Fitting an antibody to a helical face of a Rhodococcus ATP-binding protein

A helical surface that mixes small, oily side chains with charged ones poses a chemical problem. A binder has to cover the nonpolar patches while leaving nearby charges with either water or a suitable partner. Here the target is an ATP-binding protein from Rhodococcus, possibly a single domain of it, and the binder is an antibody Fv. Every structure is a model, and every verdict on binding comes from computation, not measurement.

Target sequence: MLTITTGLPGAGKTTFARAWVATDPQRRARVNRDDLRAMLFDAHGVLDPEQEDAVTAIERAAVANLLGVGMDVIVDATHLTDARRAVWTELAAVMGHDVVTHVIDTPVEECIRRDAARGAAGGRCVGADVITALDEKRRLAALDRG

Starting antibody: VH: EVQLQESGPSLVKPSQTLSLTCSVTGDSLDGFFDSWIRKFPGNKLEYMGYILPFGKENYHPSLKSRISITRDTSKNQHYLQLSSVTTEDTATYYCANAAPTYWGEGTLVTVSA VL: DIVLTQSPATLSVTPGDSVSLSCRASQSVDISAHWYQQKSHESPRLLIKYTDESESGIPSRFSGSGSGTDFTLSINSVETEDFGMYFCQQFQKGPFTFGGGTKLEIK

Backbone model:
């Protein structure tokens, strides 16, 4: 089974995904793009195009291999556009699996507050302006579907 | 840049096995499965099947009893075998990589007595 | 199997015209519809992925739209190099399927 998260930065996606794995760590695995960047390149945030392409390929290969050996997998990322989610639906279809989308609908103000607190504690900080822009973009996309 | 090239016979007799090879050169950062697609006279395309990393195959249900897709990663090649061919298997055969982002040049295979 | 029906089968145009090609699925494929161009004696080329995302190197005159069961490929101001076959494909559910194609030809 493939699960993907969706939600703003600071919504609690990684907290949920880690807890989800912890419930059955022998059969559940988490894949996270930021952790791959750090592991492969000792970097935070967006890399140059060739490095980003390598991270994308390794992310997809990791998910495919884990599903192939019979694991349940959660892809821990924002997945805020239909196209970003469809990448995983297509991979799952190729692998013969269903996809579950786990929506984390934390209000934008709380996401901003949590993001700032994480940054103050030495973690990743995306920033209020970026989170607000992402929320606006996803709301406008939802109206176009509507 | 990824390049794919099909090779194999252009003429096969009914009841024989069609065997094609796909040779892949270059790097594909998008690809994680290798596939075969054919185009019949009249422009109908059929997704025949694919092979996943580590050897798991998936085939179109109508072909499942007579198709085999295999891979040799050391040669960067993958292969199609289609047994018990009939004249209805006459088509241009393409190998492909990814979903499918990259297509081979295609090879016309005629099944004729 | 999910059947993709493309219309029209043939579209005769003069260079500079703008055209729309239709693809309809027998059941929802969400946004997992992709478009390919195949010119005479060439292999197919991916134009549009995920309904509306252009593949790298594709001219901006090509665009895609739609969702669910109805999808459109639009070509704004057709150029002489654009004549050929156009196929839609669904990648939502196996077995994966293609439409029957639309031939774009010079009037």
């Amino acid at each position: 089974m493939l699960t993907i998260t969706t939600g703003l930065p600071g919504a609690g996606k990684t907290t949920f995904a880690r807890a989800w794995v912890a419930t059955d760590p022998q059969r559940r695995a988490r894949v996270n793009r930021d952790d791959l960047r750090a592991m492969l390149f000792d970097a935070h945030g967006v890399l140059d195009p060739e490095q980003e392409d390598a991270v994308t390929a390794i992310e997809r290969a990791a998910v495919a291999n884990l599903l192939g050996v019979g694991m349940d997998v959660i892809v821990d990322a924002t997945h805020l556009t239909d196209a970003r989610r469809a990448v995983w639906t297509e991979l799952a279809a190729v692998m013969g699996h269903d996809v579950v989308t786990h929506v984390i609908d934390t209000p934008v103000e709380e996401c901003i507050r949590r993001d700032a607190a994480r940054g103050a504690a030495g973690g990743r900080c995306v920033g209020a302006d970026v989170i607000t822009a992402l929320d606006e973009k996803r709301r406008l996309a939802a109206l176009d579907r509507g | 840049e990824v390049q794919l090239q099909e090779s194999g016979p252009s003429l096969v007799k009914p009841s024989q096995t069609l065997s094609l090879t796909c040779s892949v050169t270059g790097d594909s950062l998008d690809g994680f499965f290798d596939s075969w697609i054919r185009k019949f006279p009249g422009n109908k395309l059929e997704y025949m099947g694919y092979i996943l990393p580590f050897g798991k195959e998936n085939y179109h249900p109508s072909l499942k009893s007579r198709i085999s897709i295999t891979r040799d990663t050391s040669k960067n090649q993958h292969y199609l075998q289609l047994s018990s061919v009939t004249t209805e298997d006459t088509a241009t055969y393409y190998c492909a990589n990814a979903a499918p982002t990259y297509w081979g040049e295609g090879t016309l295979v005629t099944v004729s007595a | 199997d999910i059947v993709l029906t493309q219309s029209p089968a043939t579209l005769s145009v003069t260079p500079g015209d703008s055209v729309s090609l239709s693809c309809r699925a027998s059941q929802s494929v969400d946004i997992s519809a992709h478009w390919y161009q195949q010119k005479s004696h060439e292999s197919p080329r991916l134009l549009i992925k995920y309904t509306d995302e252009s593949e790298s190197g594709i001219p901006s005159r090509f665009s895609g739209s739609g969702s669910g069961t109805d999808f459109t490929l639009s070509i704004n101001s057709v150029e002489t190099e654009d004549f050929g076959m156009y196929f839609c494909q669904q990648f939502q559910k196996g077995p994966f399927t293609f439409g029957g194609g639309t031939k774009l030809e010079i009037k």

Residues are numbered sequentially along each chain, not by an antibody convention. In the starting model, heavy-chain Phe32, Phe33, Tyr50 and Leu52 cover target Leu91, Val94 and Met95. The light chain lies along the same helix, from target Asp82 to Val94, and supplies polar partners for target Arg84 and Glu90. Each variant is built on the running best, initially this starting antibody, and compared with it.

The first variant changes light-chain Gly94 to Arg, and computed binding goes up. The glycine, in CDR-L3, has no steady contact with the target, whereas the arginine brushes target Ala93, Val94 and Gly96 at the end of the helix. Exposed backbone carbonyls make a helix's C-terminal end hospitable to positive charge, which may explain the gain, though such light contacts do not establish it. This variant becomes the running best.

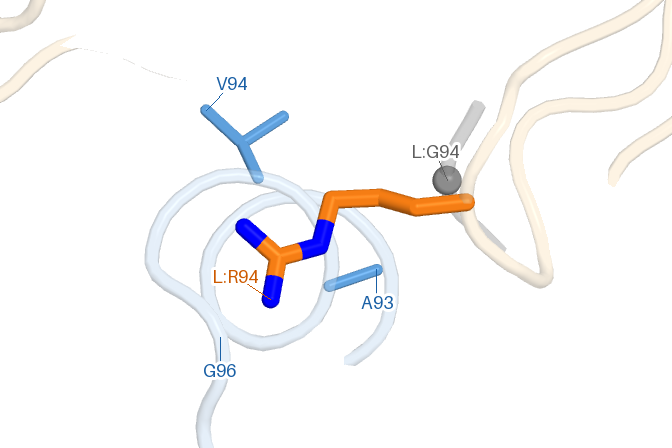
Light-chain Gly94 to Arg beside target Ala93, Val94 and Gly96, with the old side chain in gray, the new one in orange and the target's residues in blue. Dashes in these pictures mark polar contacts in a single prediction; the text follows the consensus of the predictions, so the two can differ.

Combining heavy-chain Phe32 to Tyr with light-chain Phe96 to Ser is predicted to destabilize the complex severely. In the running best, the heavy-chain ring lies against target Leu91 and Val94, and the light-chain ring against Ala93 and Val94. The variant cannot be placed reliably on the target, so its contacts are unknown. Both substitutions bring a hydroxyl to a nonpolar patch, and serine also removes a ring, so either could be responsible. Neither is kept.

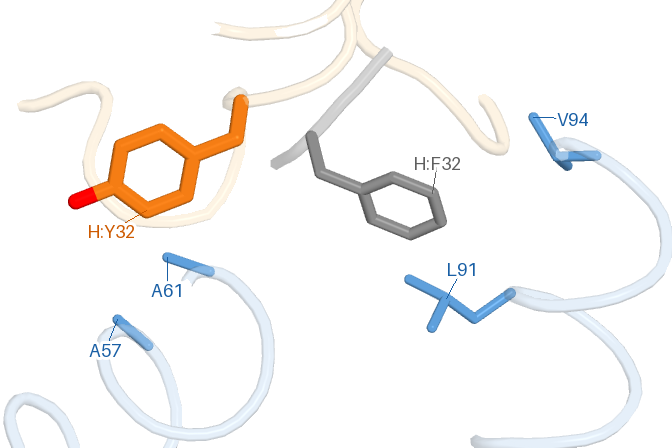
Heavy-chain Phe32 to Tyr, shown with target Ala57, Ala61, Leu91 and Val94.

With heavy-chain Asp30 to Thr and light-chain Ile31 to Ala, predicted affinity is much higher. The aspartate in CDR-H1 has no lasting contact, but the threonine's backbone hydrogen-bonds to target Arg60. In CDR-L1, the isoleucine rests on target Asp82 and Ala86, and the smaller alanine keeps only Asp82. A better-seated heavy-chain loop or less crowding at the light chain could account for the gain, but the pair cannot be separated. Both pass into the running best.

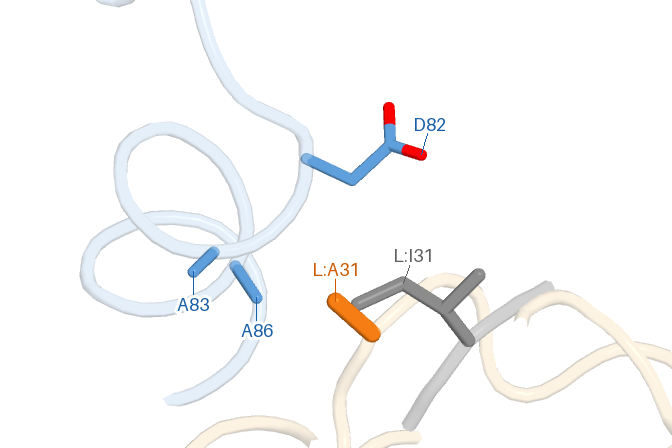
Light-chain Ile31 to Ala, shown with target Asp82, Ala83 and Ala86.

Next come heavy-chain Phe54 to Asn and light-chain Asp52 to Glu, which together are predicted to strengthen binding. The phenylalanine in CDR-H2 leans on target Asn65, while the asparagine only grazes Gly68. In CDR-L2, the aspartate's faint contact with target Ala83 disappears with glutamate. Both positions thus touch the target less, and their contacts do not explain the gain. Elsewhere, the backbone of heavy-chain Gly31 acquires a hydrogen bond to target Arg60, perhaps through a small shift in the fit. Both substitutions are carried forward.

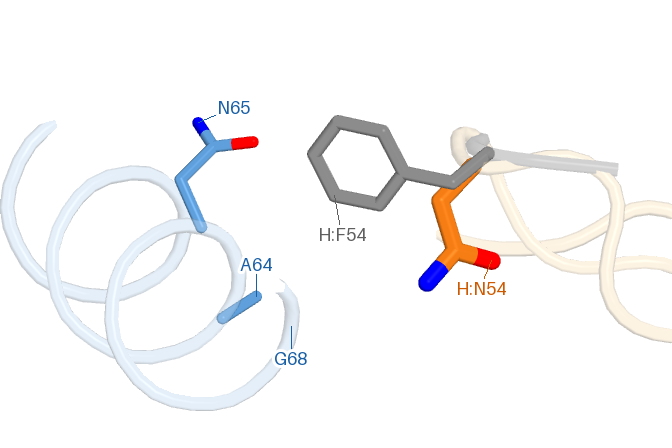
Heavy-chain Phe54 to Asn, shown with target Ala64, Asn65 and Gly68.

When light-chain Ser32 to Asp is made alone, computed binding goes down sharply. The serine sits against target Glu90 and hydrogen-bonds to it, while the aspartate bonds to Thr89 instead. Replacing a hydroxyl donor with a negative charge beside a glutamate probably causes repulsion. The disturbance also reaches the heavy chain, where Gly31 loses target Arg60 and Phe32 loses Met95. The serine stays.

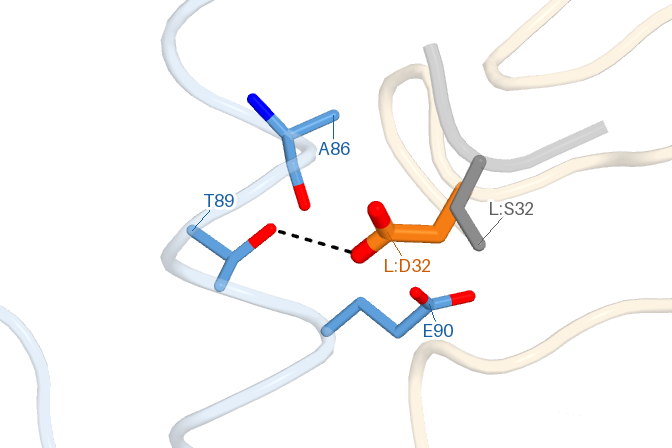
Light-chain Ser32 to Asp, shown with target Ala86, Thr89 and Glu90.

Changing light-chain Phe91 to Gly leaves predicted affinity about the same. The CDR-L3 ring lies against target Glu90, and glycine merely skims Glu90 and Ala93. Heavy-chain Thr30 and Gly31 lose their bonds to target Arg60, and heavy-chain Phe32 leaves Val94, while light-chain Glu52 and Glu53 settle against target Ala83. Either these shifts balance out or the ring contributes little. The running best is unchanged.

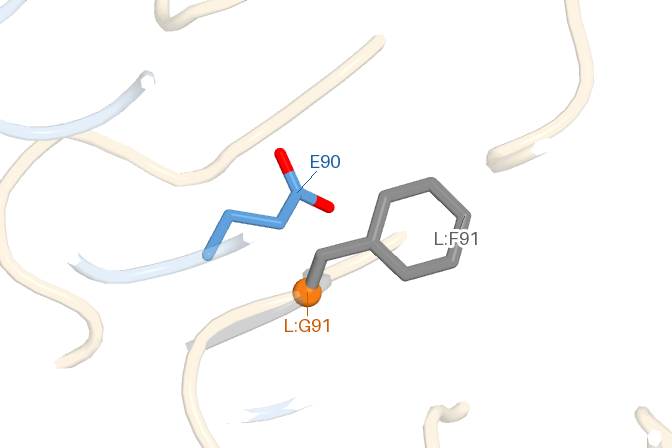
Light-chain Phe91 to Gly, shown with target Glu90.

A variant carrying heavy-chain Tyr50 to Phe and light-chain Arg94 to Ile is predicted to weaken binding. In the running best, the tyrosine hydrogen-bonds to the backbone of target Val94, and the arginine by now does the same with Ala93. Phenylalanine preserves the packing on Val94 but lacks the hydroxyl, and isoleucine hardly reaches Ala93. Light-chain Phe96 also loses target Ala93. The result suggests that this helix end favors hydrogen-bond donors, without showing which one matters more. Both substitutions are dropped.

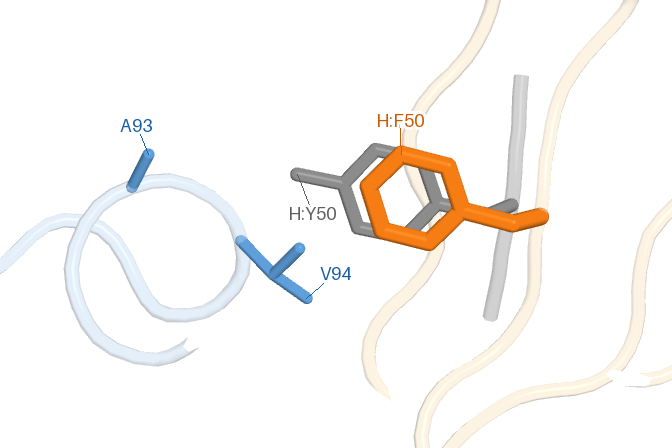
Heavy-chain Tyr50 to Phe, shown with target Ala93 and Val94.

Predicted affinity is lower with heavy-chain Leu29 to Pro and light-chain Phe96 to Ile. The leucine touches target Ala54 and bonds through its backbone to Arg60. Proline holds neither contact, and the neighboring heavy-chain Thr30 and Gly31 also release Arg60. In the light chain, isoleucine trades the ring's cover of target Ala93 and Val94 for a glancing touch on Val94. A constrained CDR-H1 loop, poorer packing or both may be at fault, and the variant is set aside.

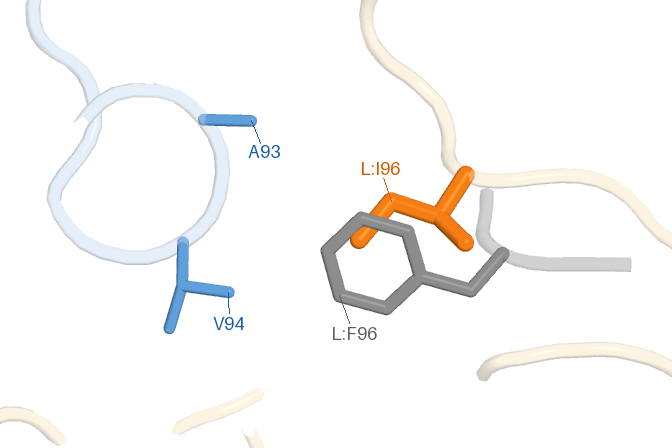
Light-chain Phe96 to Ile, shown with target Ala93 and Val94.

Heavy-chain Pro53 to Phe makes little difference to computed binding. The proline in CDR-H2 has no regular contact, whereas the new ring reaches target Ala64, Asn65 and Met95. Meanwhile, heavy-chain Phe32 loses target Met95, and heavy-chain Thr30 and Gly31 lose their bonds to Arg60. The added bulk appears to exchange old contacts for new ones, and it is not adopted.

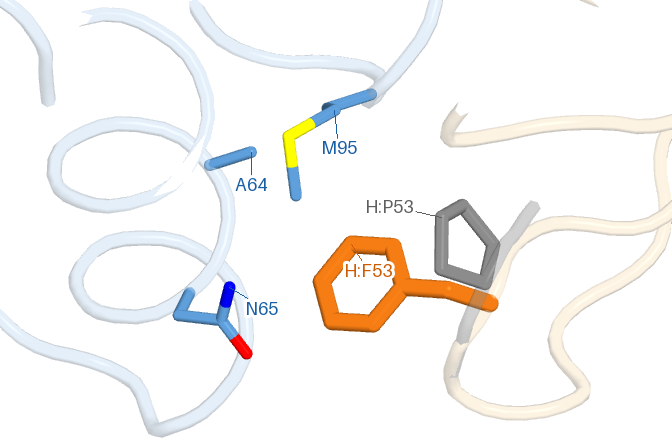
Heavy-chain Pro53 to Phe, shown with target Ala64, Asn65 and Met95.

For heavy-chain Gly31 to Ser, predicted affinity holds roughly steady. The glycine's backbone hydrogen bond to target Arg60 gives way to a marginal contact with the same residue. That bond therefore seems to be worth little by itself. The running best keeps its glycine.

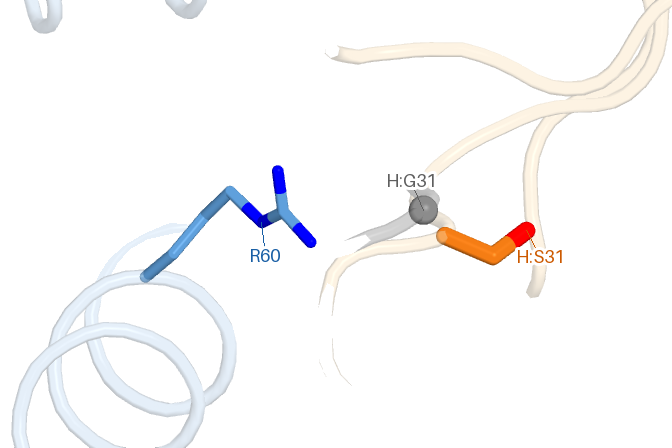
Heavy-chain Gly31 to Ser, shown with target Arg60.

Light-chain Glu53 to Trp, paired with light-chain Phe96 to Met, is predicted to weaken binding greatly. The glutamate forms a salt bridge with target Arg84. Tryptophan spreads over target Ala83, Arg84 and Val87, but cannot supply the opposite charge. Methionine retains target Val94 and gives up Ala93, and heavy-chain Phe32 slips off Val94 as well. The broader contact of tryptophan apparently does not make up for these losses, although their shares are unknown. The pair is discarded.

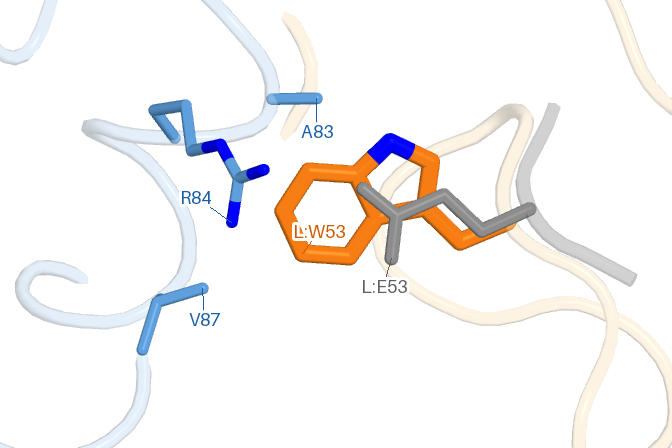
Light-chain Glu53 to Trp, shown with target Ala83, Arg84 and Val87.

Computed binding stays about level with heavy-chain Leu29 to Phe and heavy-chain Asn54 to Ser. The phenylalanine keeps the leucine's contact with target Ala54 and adds Ala57, but lacks its backbone bond to Arg60. Serine loses the asparagine's slight touch on target Gly68. Both positions look tolerant of these changes, unless their effects cancel. Neither is carried forward.

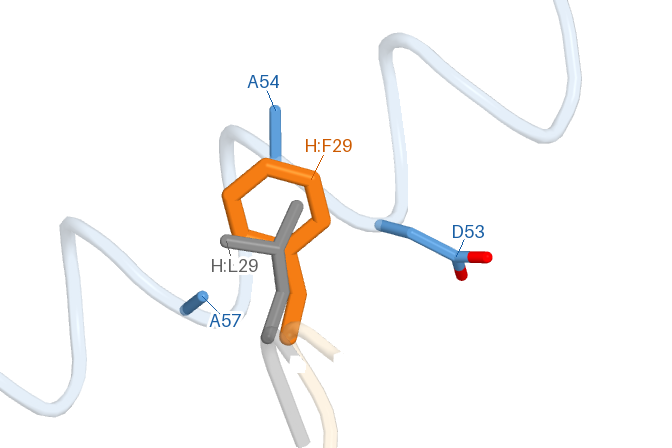
Heavy-chain Leu29 to Phe, shown with target Asp53, Ala54 and Ala57.

Heavy-chain Gly31 to Val is predicted neither to stabilize nor to destabilize the complex appreciably. Valine has no steady contact in place of the glycine's bond to target Arg60, and heavy-chain Thr30 and Phe32 also part from that arginine. As with serine here, the model seems able to spare some of the contacts around Arg60. The running best stands.

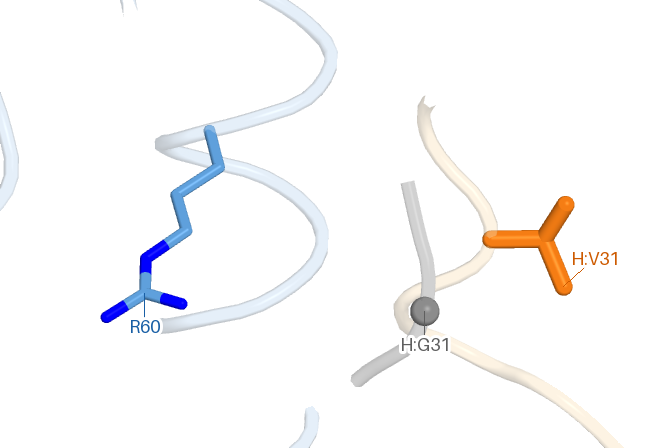
Heavy-chain Gly31 to Val, shown with target Arg60.

Putting heavy-chain Ala99 to Pro together with light-chain Phe96 to Ile is predicted to destabilize the complex. The alanine in CDR-H3 bonds through its backbone to target Arg60, while proline lies against Glu90 instead. Isoleucine again loses target Ala93 and only just meets Val94, and heavy-chain Phe32 leaves both Arg60 and Val94. The recurring isoleucine is a reasonable suspect, but it comes with a proline each time, so its role remains an inference. Neither substitution is kept.

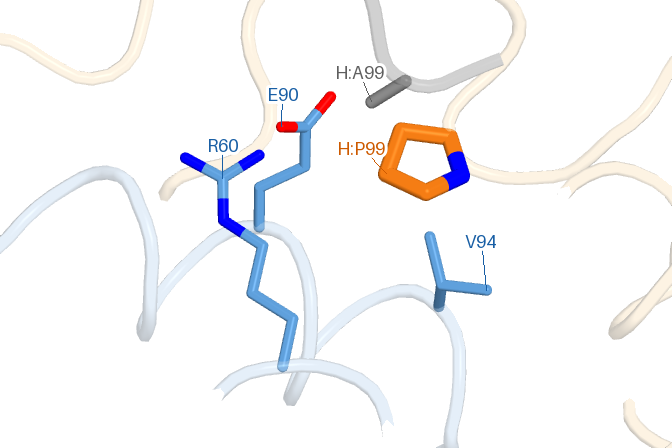
Heavy-chain Ala99 to Pro, shown with target Arg60, Glu90 and Val94.

The best design overall is the fourth variant, which carries heavy-chain Asp30 to Thr and Phe54 to Asn, along with light-chain Ile31 to Ala, Asp52 to Glu and Gly94 to Arg. Its predicted affinity is much higher than that of the starting antibody, and its interface is modelled with confidence.

Final antibody: VH: EVQLQESGPSLVKPSQTLSLTCSVTGDSLTGFFDSWIRKFPGNKLEYMGYILPNGKENYHPSLKSRISITRDTSKNQHYLQLSSVTTEDTATYYCANAAPTYWGEGTLVTVSA VL: DIVLTQSPATLSVTPGDSVSLSCRASQSVDASAHWYQQKSHESPRLLIKYTEESESGIPSRFSGSGSGTDFTLSINSVETEDFGMYFCQQFQKRPFTFGGGTKLEIK

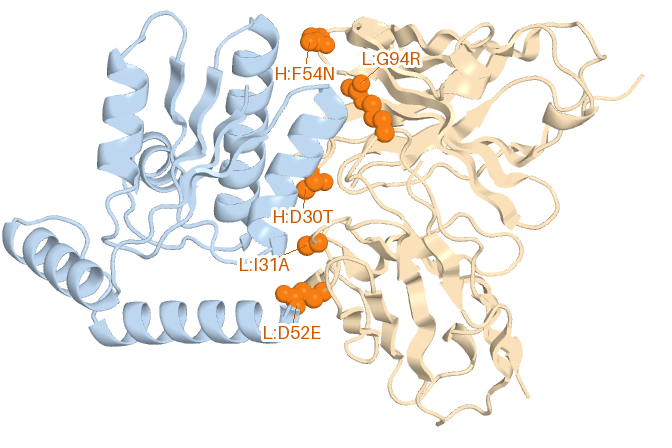
The whole final complex, with the target in pale blue, the antibody in pale orange and the side chains that differ from the start as orange spheres.

The predictions favor a binder that covers the nonpolar patch at target Leu91, Ala93, Val94 and Met95, here with heavy-chain Phe32, Phe33, Tyr50 and Leu52 and light-chain Phe96. Every variant replacing that light-chain ring has lower computed binding, though none changes it alone. Around the patch, the models favor hydrogen-bond donors: heavy-chain Tyr50 and light-chain Arg94 for the backbone at the helix end, and light-chain Ser32 and His34 for target Glu90. Light-chain Tyr50 lies along the helix, and an acidic side chain at light-chain position 53 appears to suit target Arg84.

Target Arg60 is met by heavy-chain backbone, but the bonds from positions 29 to 31 seem individually expendable. Threonine at heavy-chain 30 and alanine at light-chain 31 are favored as a pair, while heavy-chain 31 and 53 and light-chain 91 tolerate the changes tried. The clearest thing to avoid is a negative charge at light-chain 32, next to target Glu90. The predictions also caution against trading polar partners for nonpolar bulk, making the aromatic core smaller or more polar, and putting proline at heavy-chain 29 or 99, although these warnings all rest on paired substitutions.